A binder for this site on an Imm8 family immunity protein from Saccharibacillus has to cover a chemically mixed surface. Acidic and polar side chains lie among hydrophobic ones across strands, loops and an adjoining helix, so burying one kind of group risks stripping water from another. All structures and binding effects described here are predicted by computation, and none has been measured.

The target sequence is MLKPELQSFTVAQESCGEEADDFLIQIELDIGAESMQGSETFVIDVISPTRLEKTLELNETEFGRGMLITRNYDVSRVRSSIQKRLQTCSGETWAEIASNLSKYFRWEYD

The starting design, a 73-residue minibinder, is SRRERQEAELARLAAMGKDYRREGRRLMWGVNMARLAGDVERTMSLAAQYRENERKLGAVEAEFARKEAEYRQ

Co-folded model of the target and the binder:
């Protein structure tokens, strides 16, 4: 059984408001498996409840896949939460791992 | 060697694809920010850039597929 491994964590885009709890950032994750060369890129948007409320005022509804909701702009806590989720995404092949990851993250080949 | 050149060409195309995918994400982020700001003109301009970027990505992906099939023979 193969386990996903985070090889790179990058804040690719960032939108911060005037208040500390008003943020939306896009994180790129390079994820591979132990016996695999290279990685594939997955993306997740990290959004505060305050920013999510503002988005819903404009759009009314929003689907949640590819979204991590958190109160504080705390990169260390975000990284830790992502690492914990990765531990639930193992599989016998890379295709199975990528399919499991796609439940939470947006795969570059979607 | 011939094999090394083939592998290098596929790697070059794959790297181009990765760059276009990253640019696509940046452009779509911009579209979304402009739309939420109500900036219709900027939204349309960025959407056009996104569509052109997607065309370029498609061309790179098609070339990669053709070269991969060619080299398999």
């Amino acid at each position: 059984m193969l386990k996903p491994e985070l090889q790179s964590f990058t804040v690719a885009q960032e939108s911060c408001g005037e208040e500390a709890d008003d943020f939306l950032i896009q994180i790129e994750l390079d994820i591979g498996a132990e016996s695999m060369q290279g990685s594939e890129t997955f993306v997740i948007d990290v959004i505060s409840p305050t920013r999510l409320e503002k988005t819903l005022e404009l759009n009314e509804t929003e689907f949640g896949r590819g979204m991590l909701i958190t109160r504080n702009y705390d990169v260390s806590r975000v990284r830790s939460s992502i690492q914990k989720r990765l531990q639930t995404c193992s599989g016998e092949t890379w295709a199975e791992i990528a399919s499991n990851l796609s439940k939470y993250f947006r795969w570059e080949y979607d | 060697s011939r094999r090394e050149r083939q592998e290098a060409e596929l790697a070059r195309l794959a790297a181009m694809g990765k760059d276009y995918r990253r640019e696509g994400r940046r452009l779509m982020w911009g579209v979304n920010m402009a739309r939420l700001a109500g900036d219709v003109e900027r939204t349309m301009s960025l959407a056009a850039q996104y569509r052109e970027n997607e065309r370029k990505l498609g061309a790179v992906e098609a070339e990669f597929a053709r070269k991969e099939a060619e080299y398999r023979q």

The binder initially makes contact through its first helix. Its K18 hydrogen-bonds to target T41, R21 rests against target E108 and Y109, and R22 and R25 form salt bridges with target E28. Further along, binder W29 lies over target Q13, E14, L24, I25 and Q26, and binder L36 meets target L58. Each round alters the parent sequence, meaning the best design so far.

In the first round, predicted affinity after R25W, R26K and M33E stands far below that of the parent sequence. No reliable pose emerges. Binder R26 and M33 only graze the target, whereas R25 pairs with target E28 and lies against V43. Tryptophan cannot keep that salt bridge, a plausible cost, although the substitutions are not tested separately.

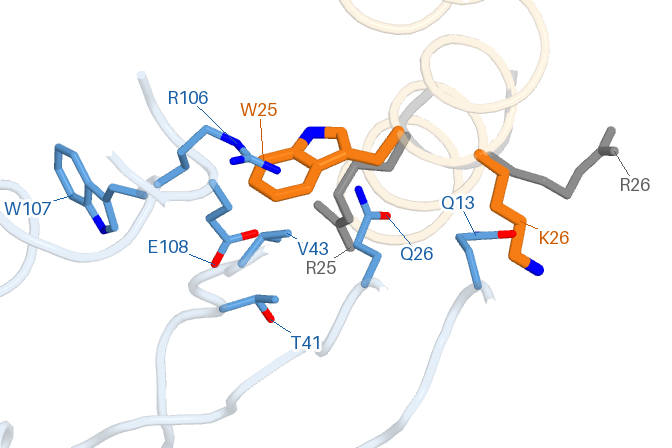
R25W and R26K are overlaid on the earlier pose near target Q13, V43 and R106, with old side chains gray, new ones orange and target residues blue. These views use one predicted model apiece and draw its polar contacts as dashes; the text counts only contacts that most of the models share.

With W29F on the binder, computed affinity decreases sharply. The binder adopts a different pose, in which F29 lies against target G32, A33, G38, S39, E40 and W94. In this sequence, the smaller ring apparently fails to hold the helix over the patch that tryptophan covers.

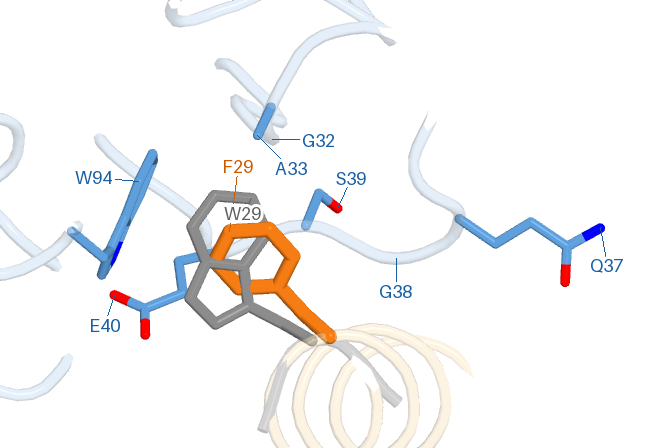
W29F is shown near target S39, E40 and W94, with the old binder superposed on the new pose.

Computationally, the binder carrying R21M binds very unfavorably compared with the parent sequence. Its placement becomes uncertain. Methionine retains a long chain but lacks the flat, charged guanidinium group, which may be what suits arginine to target E108 and Y109.

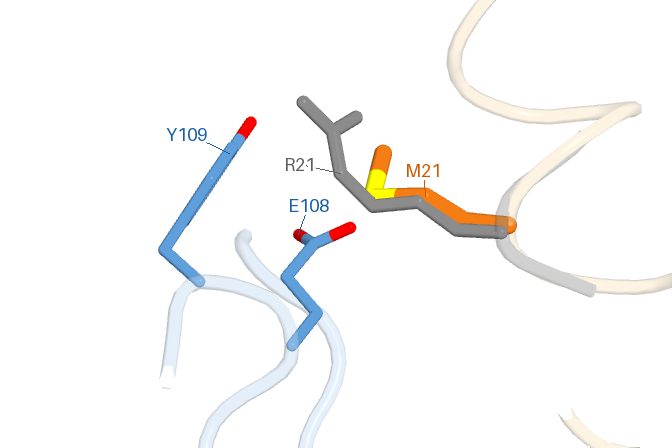
R21M is overlaid on the earlier pose beside target E108 and Y109.

The variant combining R26Q, W29L and L36M is predicted to show much weaker binding than the parent sequence. It finds no dependable pose. Losing the broad ring over target L24 and Q26 is a likely cause, but the changes to binder contacts with target Q13 and L58 could contribute.

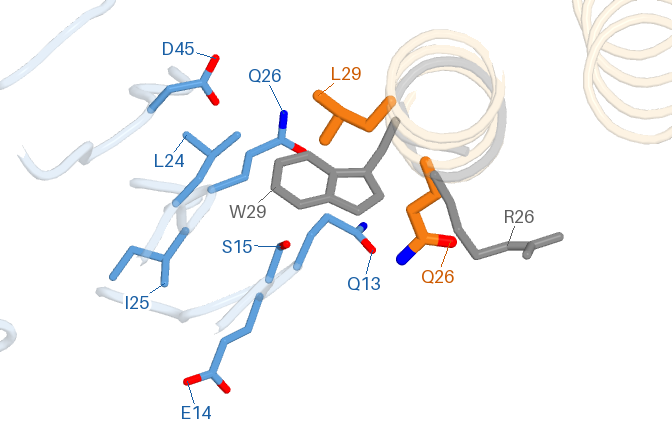
W29L and R26Q are overlaid on the earlier pose near target Q13, L24 and Q26.

Provided E61R is present, the binder's hold on the target is predicted to tighten. Position 61, on the binder's second helix, makes no persistent target contact before or after, so contacts do not explain the gain. Reversing its charge may favor approach to an acidic surface. E61R enters the parent sequence.

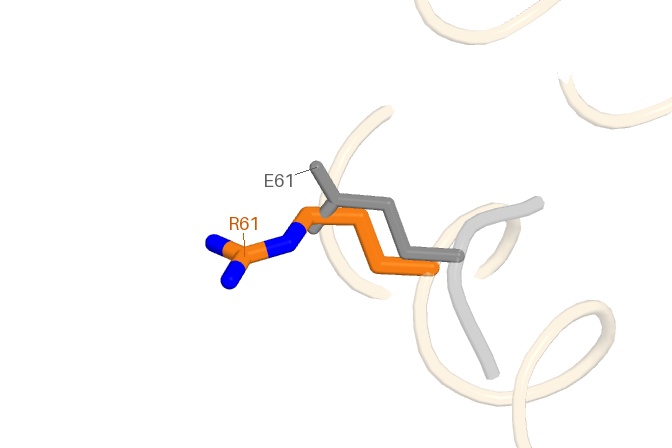
E61R is shown with no target residue close enough to be drawn.

Modelled affinity after K18T, R21S and L36Y falls well below that of the parent sequence. The complex has no settled arrangement. In the parent, binder K18 reaches both T41 and E108 on the target, and R21 lies against E108 and Y109. Short, neutral replacements probably cannot span those distances, while tyrosine adds bulk beside target L58.

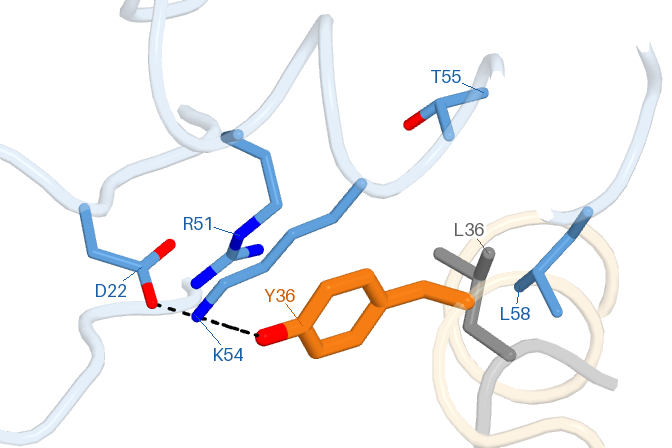
L36Y is shown among target D22, R51, K54, T55 and L58.

When R22L is placed on the binder, predicted affinity drops steeply. Leucine cannot form the salt bridge to target E28, and a reliable pose is lost. Because this substitution stands alone, it suggests that the carboxylate needs a charged partner at binder position 22, even with R25 nearby.

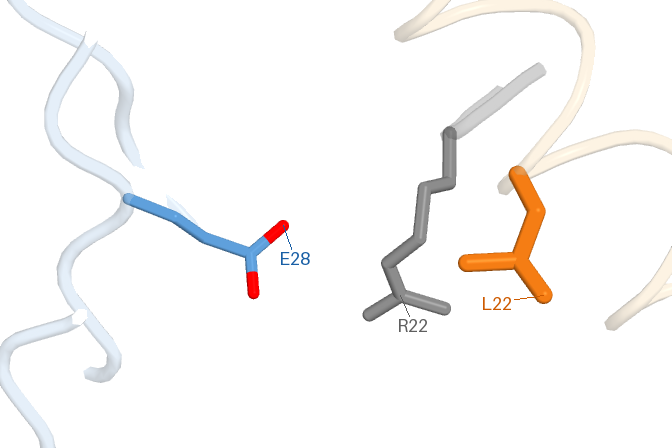
R22L is shown beside target E28.

In the calculations, the binder carrying K18E, R22A and L36Q binds far less favorably than the parent sequence. No clear pose remains. The substitutions remove the cations paired with target E108 and E28 and put a polar amide where leucine meets target L58, and any of these could be costly.

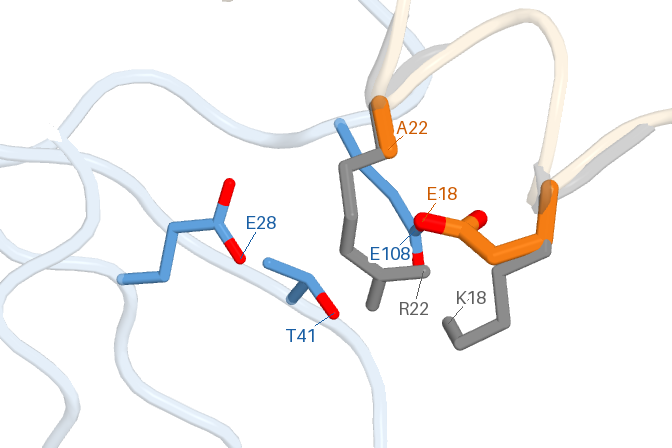
K18E and R22A are overlaid on the earlier pose near target E28, T41 and E108.

The W29I variant is expected to bind much more weakly than the parent sequence. It cannot be placed with confidence. Tryptophan spreads across target Q13 to S15 and L24 to Q26, and the compact, branched isoleucine presumably covers too little of that surface despite being hydrophobic.

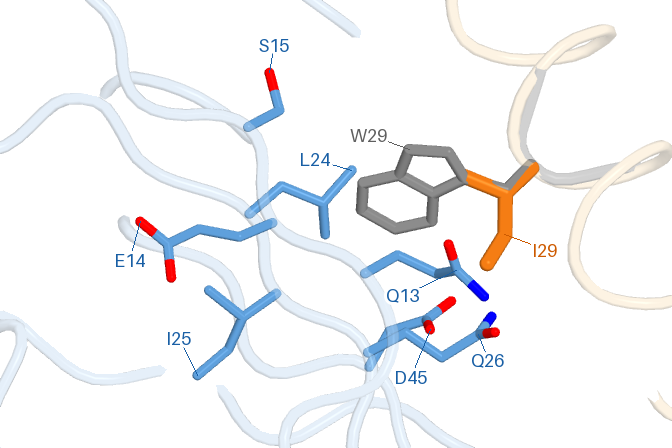
W29I is overlaid on the earlier pose near target Q13 to S15 and L24 to Q26.

With R22K, R26N and W29T present, the modelled hold on the target loosens greatly. The pose is again undefined. Lysine preserves the charge facing target E28, but threonine removes the ring at binder position 29, so this round cannot say whether lysine alone would serve.

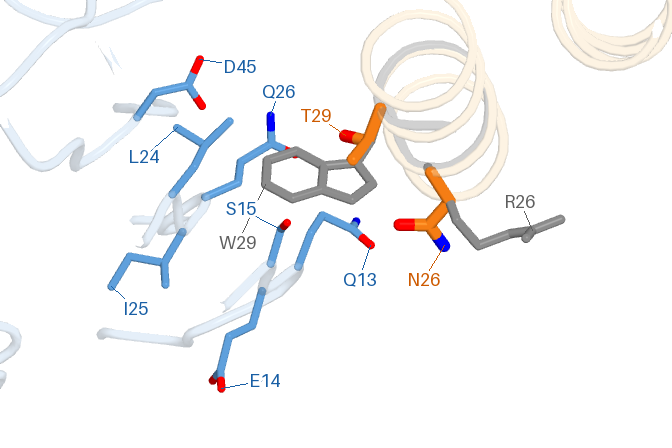
W29T and R26N are overlaid on the earlier pose near target Q13, L24 and Q26.

Predicted affinity after W29F, now made alongside R61, stands above that of the parent sequence. Phenylalanine occupies the tryptophan's patch, touching target Q13, E14, S15, L24 and Q26. Binder R26, M33 and R35 gain packing against target Q13, S15 and L58, respectively, perhaps because a smaller ring lets the helix settle closer. This variant differs from the earlier W29F design only by E61R, so the effect of a substitution can depend on a distant residue, here in a way the contacts leave unexplained. W29F is retained.

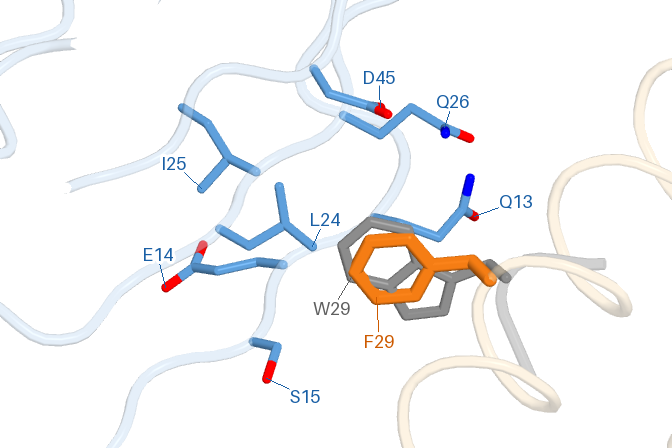
W29F is shown against target Q13 to S15 and L24 to Q26.

With F29M on the binder, computed affinity decreases greatly. No trustworthy pose is found. Methionine is close to phenylalanine in size but flexible, which suggests that the target surface around L24 and Q26 favors a rigid, flat face.

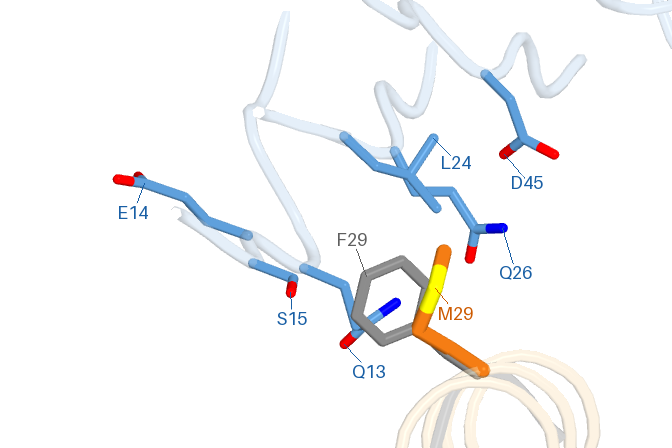
F29M is overlaid on the earlier pose near target Q13, L24 and Q26.

Computationally, the binder carrying A14K, R21F and M28A binds favorably compared with the parent sequence. Where R21 lay against target E108 and Y109, F21 packs against T41, V43, W107 and E108, a partly hydrophobic surface suited to a ring. Binder K14 only brushes target Y109, and binder position 28 still has no lasting contact.

The neighboring contacts also rearrange. Binder R22 adds packing against target E28 and a salt bridge to D30, while binder R25 gives up its bridge to E28 and gains a backbone hydrogen bond with target Q26. The packing of binder R26 and R35 is lost. F21 is a plausible source of the gain, but its effect is not isolated, and all three substitutions are carried forward.

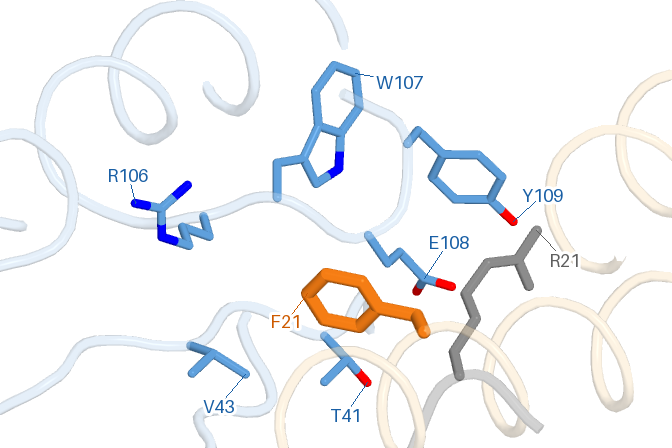
R21F is shown among target T41, V43, W107, E108 and Y109.

The K18E variant is predicted to show far weaker binding than the parent sequence. Glutamate still touches target E108, but like charges now meet where lysine made a salt bridge, and the hydrogen bond to target T41 disappears. Contacts that the parent makes elsewhere also go: binder R61's salt bridge to E108, R35's hydrogen bond to target N59 and F29's packing on target I25. Local repulsion thus appears to unsettle the wider interface.

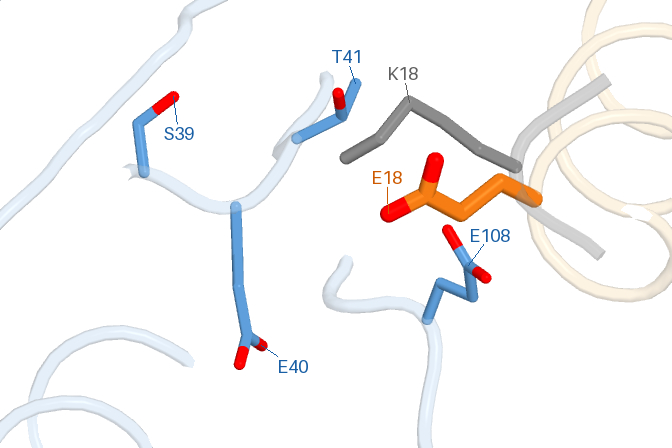
K18E is shown near target S39, E40, T41 and E108.

Once K14R, K18R and F29D are introduced, the binder's hold is predicted to loosen drastically. No convincing pose survives. Both arginines conserve charge, so suspicion falls on the aspartate, which replaces a ring with a carboxylate near target E14 and L24. The arginines are not thereby shown to be harmless.

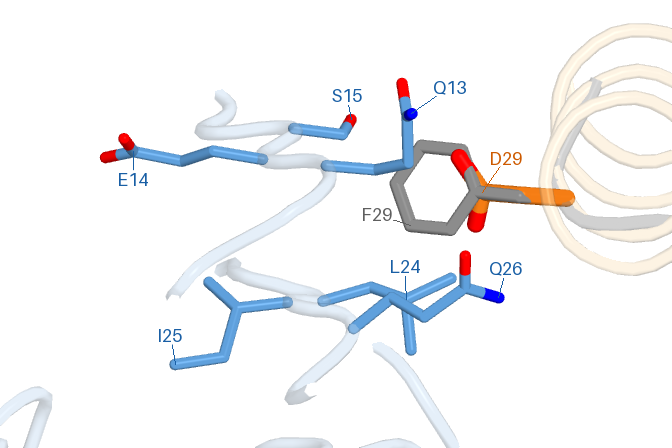
F29D is overlaid on the earlier pose near target E14, L24 and Q26.

Computed affinity after R22Y, F29L and R61L lies far below that of the parent sequence. The binder lacks a credible pose. The substitutions remove R22's salt bridges to target E28 and D30, the ring at position 29, and R61, which in this parent engages target E108 and Y109. Their separate costs cannot be assigned.

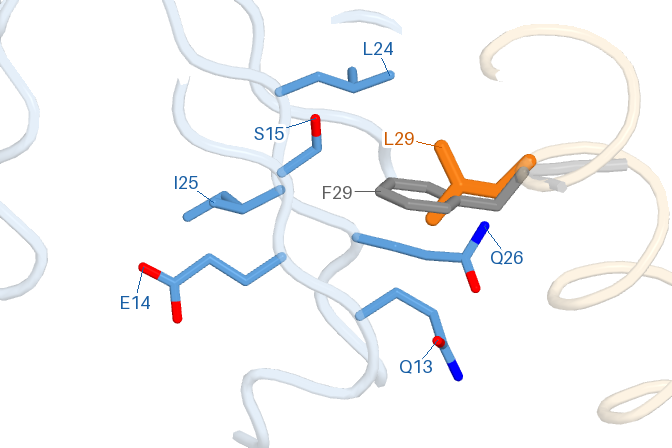
F29L is overlaid on the earlier pose near target Q13 to S15 and L24 to Q26.

The best design carries A14K, R21F, M28A, W29F and E61R. It has a confidently modelled interface and is predicted to bind far better than the starting design.

Its sequence is SRRERQEAELARLKAMGKDYFREGRRLAFGVNMARLAGDVERTMSLAAQYRENERKLGAVRAEFARKEAEYRQ

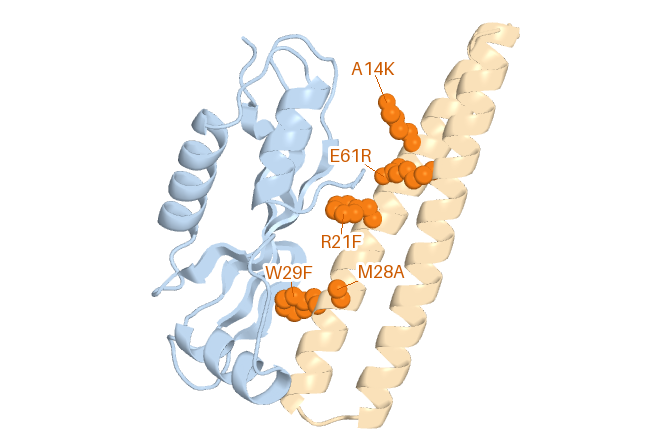
The final complex is shown with the target pale blue, the binder pale orange and side chains that differ from the start as orange spheres.

For this target, the predictions favor a helix that presents aromatic rings among long, positively charged side chains. Binder position 29 needs a ring over target Q13 to S15 and L24 to Q26, with phenylalanine preferred to tryptophan only once R61 is present. Phenylalanine also fits binder position 21, against target V43 and W107, although it arrives with other substitutions.

The favored cations are binder K18, for target T41 and E108, R22, for target E28 and D30, and R61, which ultimately bonds to both the side chain and backbone of target E108. Binder R25, despite lying near the like charge of target R106, completes the interface together with M33, R35 and L36, none of which is tested alone. The predictions argue against a nonaromatic residue at binder position 29, an acid at 18, leucine at 22 and methionine at 21.